The target was a response regulator from Arenimonas, or possibly one domain of it: FAIEVPRAAPAPAAAVAAEPNPPEPPRSRVLVVDNDPAVLRGMQALLSGWQCEVLAARDADQALRLVALGAPDLMLLDYHLDGGQTGLGLRERLAAAMPPCPCVIITADHSTQVRDAVSGAGCSLLHKPLKPLALKSVMARLLAAQAR

The starting design was a minibinder of 63 residues: DDDEEDESEEERLFNAFWEAFLRIIRELEKEGASDEEIERIVQKAVAFFYAFPRASALRRLRQ

In silico complex, binder last:
Amino acid sequence: FAIEVPRAAPAPAAAVAAEPNPPEPPRSRVLVVDNDPAVLRGMQALLSGWQCEVLAARDADQALRLVALGAPDLMLLDYHLDGGQTGLGLRERLAAAMPPCPCVIITADHSTQVRDAVSGAGCSLLHKPLKPLALKSVMARLLAAQAR
Amino acid sequence: DDDEEDESEEERLFNAFWEAFLRIIRELEKEGASDEEIERIVQKAVAFFYAFPRASALRRLRQ
């Protein structure tokens, strides 16, 4: 496709033709927290391509400010955040400010300690480098469960 | 699970595009590219991610 995309989308993403459109995915507000700016930009592009509204934060303070303006439908949190904080710790802080919200932890840390902590907190876990279709599948499952 | 291991060439190219896109963004940030320059590239990727599922019917003709 990279070879087959001869500058097919010249800039305006919204101008992509609506040829026989698949059913539109559920529109969702997705909070993404990661201290790596490239990851945030990548996630914003990916999720916007899937018609999600992205709340991108580089740290816990930004995430809290964004959520104060409106709760997300789903959270994608890096496990290791600045200042020794973790995505699980941030999730607990966010939970004080909003209704229950499904959470996916995304991390490069493959230790059993992290896996057990994430599972024990009732969060889904994905590893970096992220496989976007695996993320899409997890999101679809979690968002479908929320709607019921 | 042959279908999953056979992951269509389209799915493999999609994952490769994702990884290359992240690498490009990271390099541009290291080089001090402006947010506006990076955003233009981001918007092209948004269009690709949006169009990819819709173009499946057309692309299934690519043997």

The site comprised a mostly helical stretch of the target, from Asp36 to Gln51, and a neighbouring patch around Pro132 and Leu133. Target Asp36 and Arg41 offered charges, while Ala38, Gly42, Ala45 and Gly49 formed a surface with little side-chain bulk. The binder met the site with its first two helices. Structures and outcomes alike were computational, each verdict resting on a predicted interface rather than a measurement.

The first mutant combined Arg26His and Phe48Pro. Binder Arg26, in helix 1, had formed a salt bridge with target Asp36 and rested against Ala38, whereas Phe48, in helix 2, had no consistent contact. The pair was predicted to be damaging, and the binder could not be placed reliably. Either a lost charge pair or a proline disturbing the helix could have been responsible. The starting design remained the current lead.

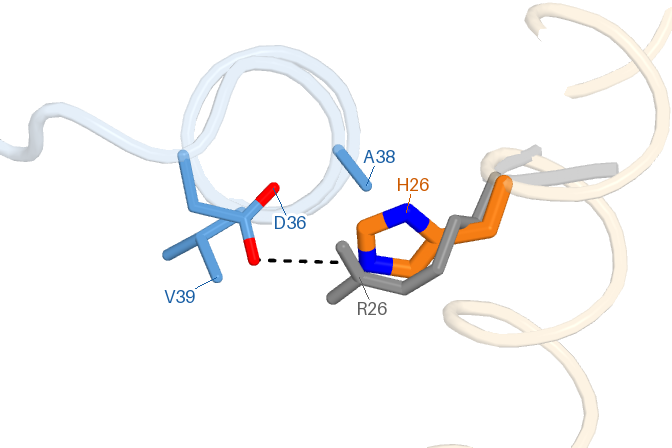
Arg26His is shown with target Asp36, Ala38 and Val39, with the old side chain gray, the new one orange and target residues blue. These views use one predicted model apiece and draw its polar contacts as dashes; the text goes by what most predictions agree on, which may be fewer bonds.

Glu39Met replaced a glutamate in binder helix 2 that had no lasting contact with the target. Predicted affinity fell, and the change was dropped. No dependable bound arrangement emerged, so the contacts offered no explanation.

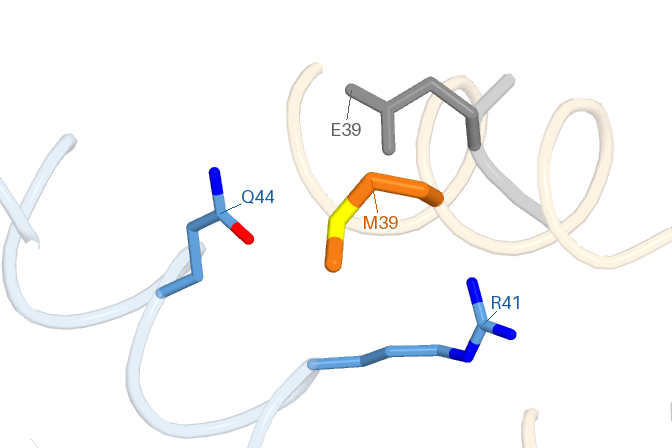
Glu39Met is shown with target Arg41 and Gln44, the mutant overlaid on the earlier pose.

Phe14Met and Phe21Leu replaced two aromatic residues in helix 1. Binder Phe14 had lain against target Pro132 and Leu133, and Phe21 against target Gly42 and Ala45. The modelled interface improved greatly, and this mutant became the current lead. Met14 kept the same partners, Leu21 only grazed Gly42, and the binder shifted, its Trp18 gaining packing against target Leu130. A smaller side chain at position 21 may have let the helix settle more favourably, although this mutant alone could not separate the two changes.

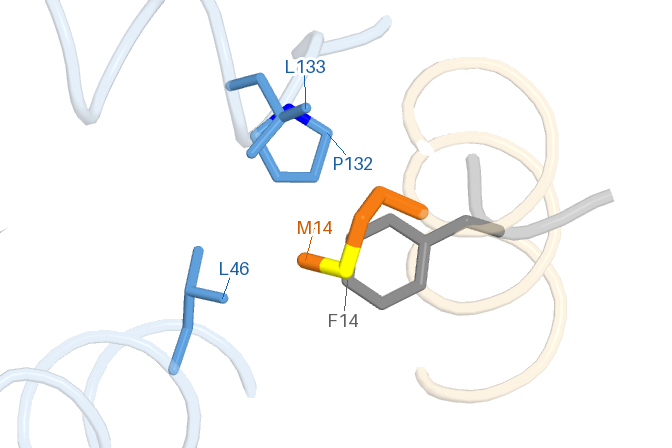
Phe14Met is shown with target Leu46, Pro132 and Leu133, the old binder overlaid on the new pose.

Met14Ile was paired with Ile38Asp. Binder Met14 had touched target Pro132 and Leu133, and Ile38 had leaned on target Arg41. Predicted affinity fell sharply, with no reliable placement. Branched isoleucine may have fitted poorly, or aspartate, despite its complementary charge, may have removed useful nonpolar support for the arginine.

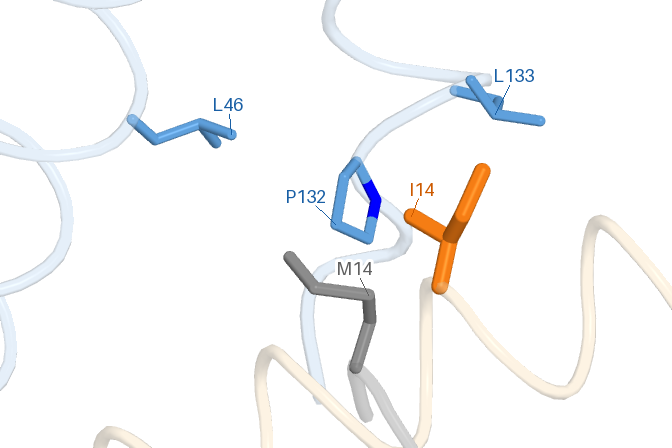
Met14Ile is shown with target Leu46, Pro132 and Leu133.

Leu61Ala shortened a residue in binder helix 3 that did not regularly meet the target. It was predicted to be tolerated but was not retained. Ala61 likewise stayed out of the interface, and although the binder shifted and its Glu10 reached target Leu133, this brought no evident benefit.

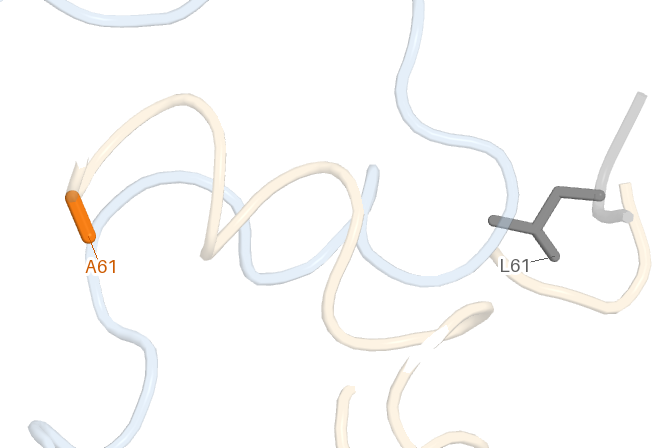
Leu61Ala is shown with the old binder overlaid on the new pose and no target residue near enough to draw.

Gln43Phe put an aromatic ring where the binder's glutamine had just brushed target Ala45. The modelled interface deteriorated severely, leaving the binding geometry uncertain. A rigid, bulky ring may have been hard to accommodate against the target helix.

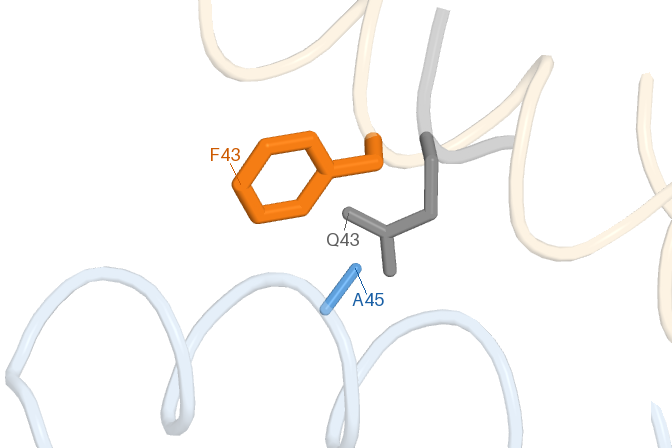
Gln43Phe is shown with target Ala45.

Trp18Leu and Leu22Tyr were made together in helix 1. Binder Trp18 had spanned target Gly42, Met43, Leu46, Leu130 and Pro132, while Leu22 had touched target Ala38. This combination was predicted to be highly damaging, and no trustworthy complex resulted. Leucine probably could not bridge both parts of the site as the broad indole ring had, though crowding by tyrosine was also possible.

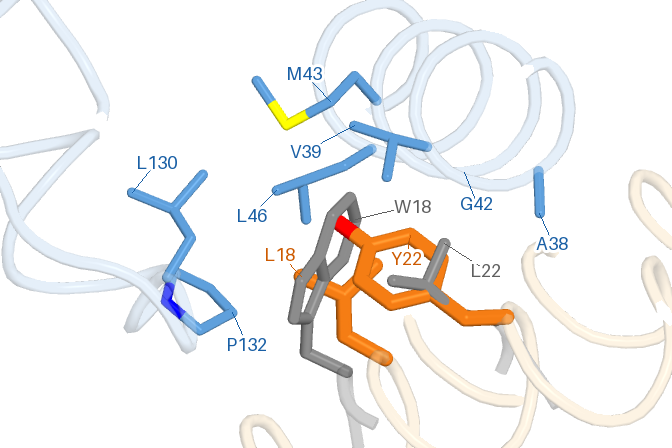
Trp18Leu and Leu22Tyr are shown with target Ala38, Val39, Gly42, Met43, Leu46, Leu130 and Pro132.

Asp35Tyr altered a residue of binder helix 2 that had formed a salt bridge with target Arg41. Predicted affinity fell. Tyr35 still lay against the arginine, which suggested that packing by a neutral ring was a poor substitute for an opposite charge.

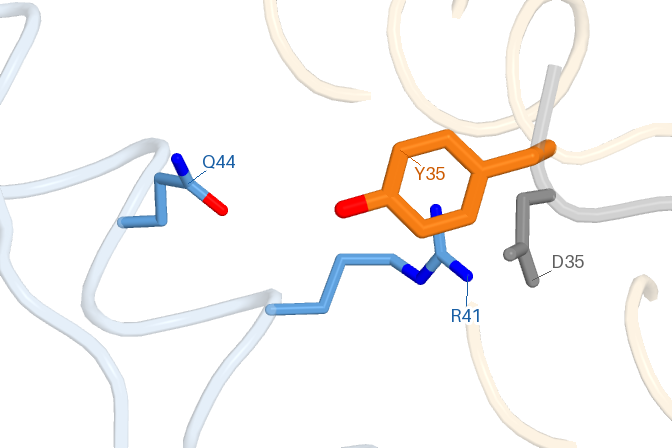
Asp35Tyr is shown with target Arg41 and Gln44.

Another mutant carried Glu19Arg and Asp35Glu. Binder Glu19 had lightly touched target Pro129 and Leu130, and Asp35 had paired with target Arg41. The modelled interface held about level, and neither change was kept. In a shifted arrangement, Arg19 found no regular partner and Glu35 preserved the salt bridge. Charge therefore seemed to matter more than length at position 35.

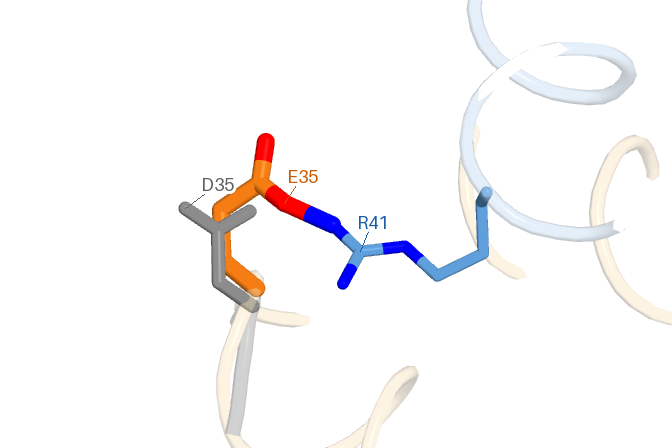
Asp35Glu is shown with target Arg41, the old binder overlaid on the new pose.

Ser8Thr, in helix 1, and Ala33Leu, in a loop, concerned binder residues without persistent target contacts. Together they were predicted to be tolerated, and the current lead stood. Neither new side chain engaged the target, which probably explained the lack of effect.

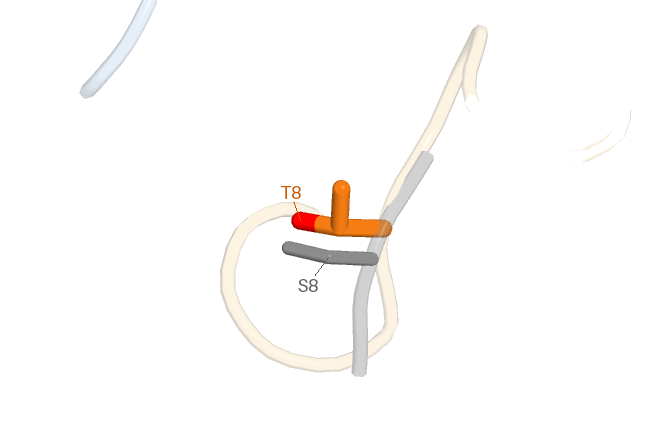
Ser8Thr is shown with no target residue near enough to draw.

Met14Phe restored the binder's original residue where methionine had been touching target Pro132 and Leu133. Predicted affinity was essentially unchanged, and the current lead kept Met14. The binder shifted, but the ring met the same partners, so either hydrophobic residue appeared adequate. Because this mutant differed from the starting design only by Phe21Leu, it pointed to that change as the main source of the earlier gain.

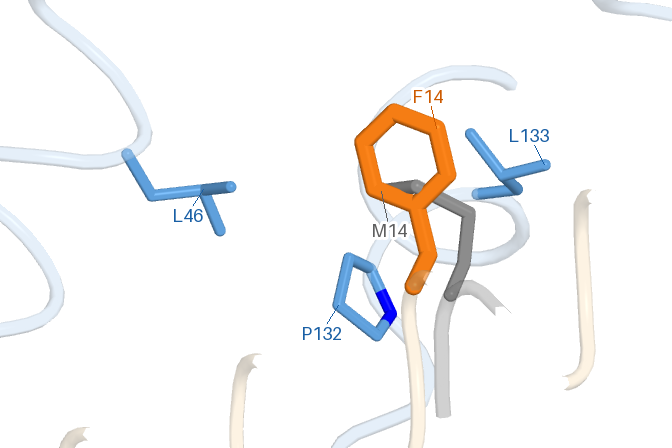
Met14Phe is shown with target Leu46, Pro132 and Leu133.

Glu29Arg and Asp35Glu altered two binder acids that had each formed a salt bridge with target Arg41. The modelled interface deteriorated. Glu35 kept its bridge, but Arg29, resting on target Pro37, brought a positive charge close to Arg41. The binder also moved, and its Leu22 lost contact with target Ala38. Replacing attraction with repulsion was the likely cause.

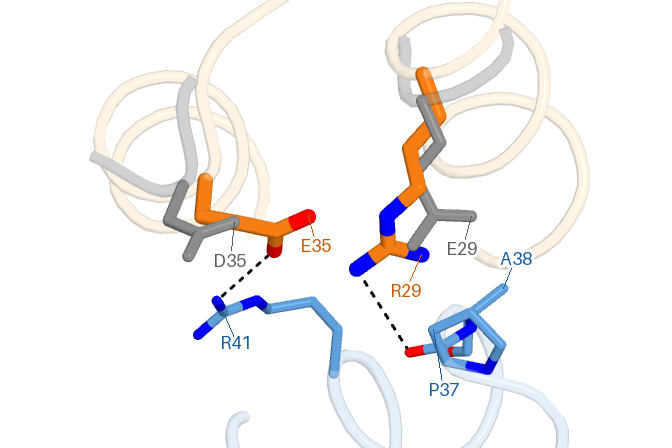
Glu29Arg and Asp35Glu are shown with target Pro37, Ala38 and Arg41.

Glu29Arg was then made alone, again replacing a salt-bridge partner of target Arg41. Predicted affinity fell steeply, and the binder's position could not be established. This showed that the charge reversal was sufficient to harm the prediction. The longer Glu35 in the preceding mutant may have softened the loss by reaching Arg41 more easily.

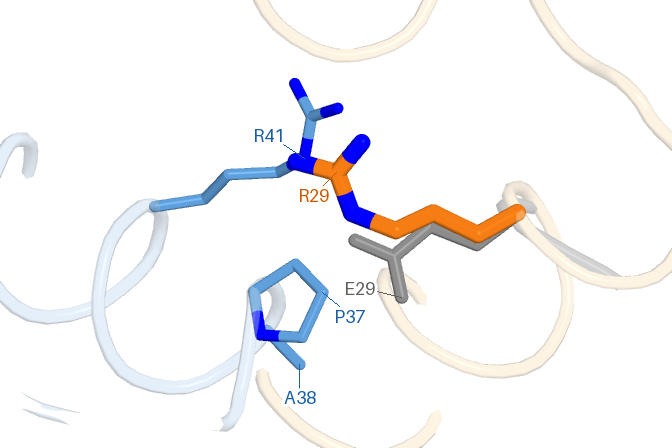
Glu29Arg is shown with target Pro37, Ala38 and Arg41, the mutant overlaid on the earlier pose.

Glu10Ser accompanied Met14Lys. Binder Glu10 had made only glancing contact with target Asn21, while Met14 had covered target Pro132 and Leu133. The changes were predicted to be severely damaging and gave no convincing bound structure. A charged lysine would plausibly suit this nonpolar patch less than methionine or phenylalanine, but a contribution from Ser10 could not be excluded.

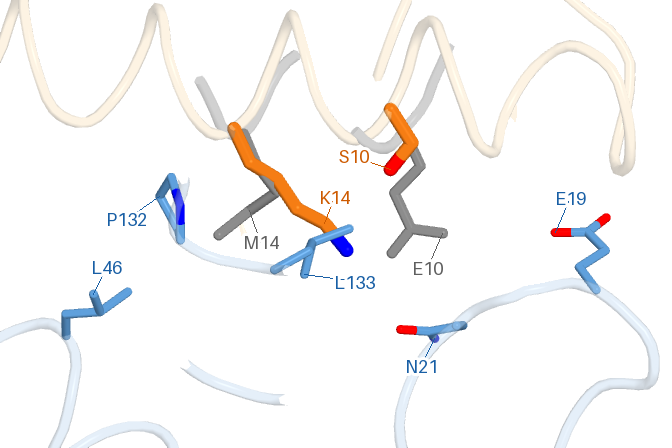
Met14Lys and Glu10Ser are shown with target Glu19, Asn21, Leu46, Pro132 and Leu133, the mutant overlaid on the earlier pose.

Val42Ala trimmed a side chain in binder helix 2 that only skimmed target Ala45 in the current lead. The change was predicted to be advantageous and was carried forward. Ala42 remained in marginal contact with Ala45, while binder Glu29 gained a hydrogen bond to the backbone of target Ala38 and packing against Arg41. Alanine, being small and well suited to helices, may have allowed a closer fit nearby.

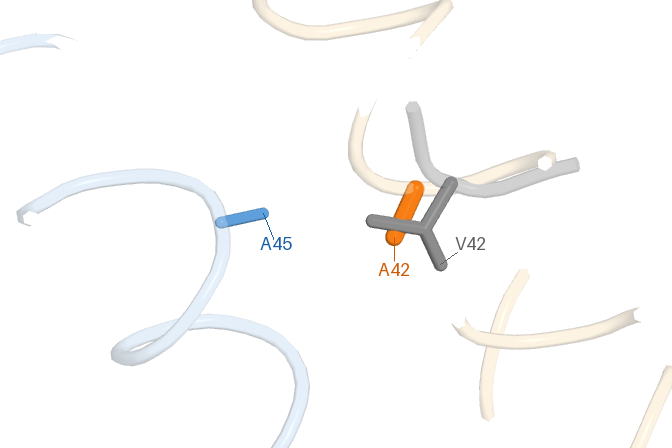
Val42Ala is shown with target Ala45.

Glu39Met and Gln43Lys were added to this new background. Binder Glu39 had lacked a stable partner, and Gln43 had scarcely reached target Ala45. Predicted affinity rose, and both changes entered the current lead. Met39 lay across target Arg41, Gln44 and Ala45, Lys43 packed against Ala45, and binder Arg54 gained a salt bridge with target Glu24. Long, flexible side chains may have followed the helix surface in a way that Phe43 could not. Since Glu39Met alone had been damaging in the starting design, any benefit from it presumably depended on Lys43 or the intervening changes.

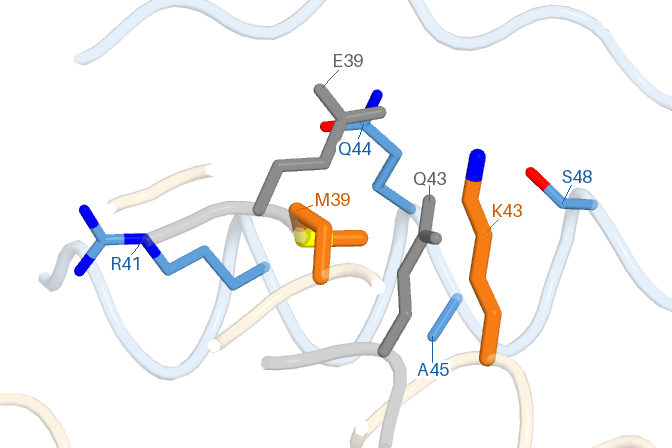
Glu39Met and Gln43Lys are shown with target Arg41, Gln44, Ala45 and Ser48.

Glu19Gln removed the charge from a binder residue in faint contact with target Pro129. Predicted affinity stayed much the same, and the change was not adopted. Gln19 touched Pro129 just as lightly. The bridge between binder Arg54 and target Glu24 disappeared, suggesting that it had contributed little.

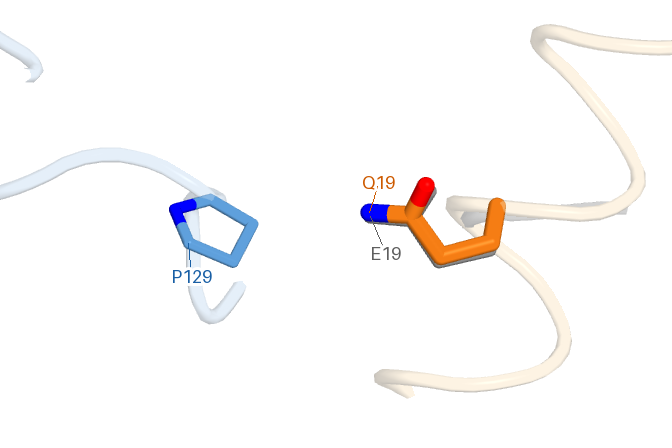
Glu19Gln is shown with target Pro129.

Tyr50Leu replaced a residue in binder helix 2 that had packed against target Gly49 and Trp50 and formed a hydrogen bond with the latter. The modelled interface improved, making this mutant the current lead. Leu50 retained only the contact with Gly49, and binder Arg54 lost its bridge to target Glu24. These losses did not explain the gain, although a smaller side chain might have sat more comfortably on the glycine.

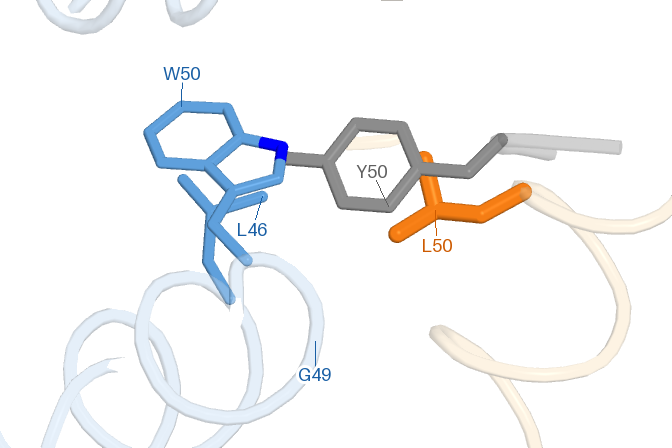
Tyr50Leu is shown with target Leu46, Gly49 and Trp50.

This mutant was the best design overall, with a confidently modelled interface and a predicted affinity far above that of the start. It carried Phe14Met, Phe21Leu, Glu39Met, Val42Ala, Gln43Lys and Tyr50Leu.

Its sequence was: DDDEEDESEEERLMNAFWEALLRIIRELEKEGASDEEIMRIAKKAVAFFLAFPRASALRRLRQ

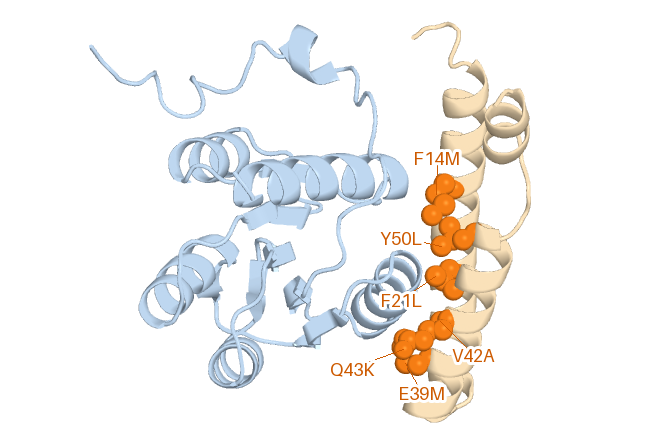
The final complex is shown with the target pale blue, the binder pale orange and side chains that differ from the start as orange spheres.

Taken together, the predictions favoured a binder that combined hydrophobic cover with acids around target Arg41. Binder Trp18 linked the target helix to the patch around Pro132, which accepted either methionine or phenylalanine from binder position 14. Target Arg41 was best served by glutamate at binder position 29 and either acid at 35, with Ile38 alongside, while binder Arg26 paired with target Asp36. Facing the target's glycines and alanines, the predictions favoured reduced bulk, namely leucine at binder positions 21 and 50 and alanine at 42. Flexible Met39 and Lys43 were favoured as a pair in a binder that already had Leu21 and Ala42.

The clearest things to avoid in the binder were a positive charge at 29, a neutral ring in place of the acid at 35, and a bulky aromatic at 43. The predictions also disfavoured mutants that replaced Trp18, Arg26 or Ile38, put lysine or isoleucine at 14, or introduced proline into helix 2, although each of these was tested only alongside another change.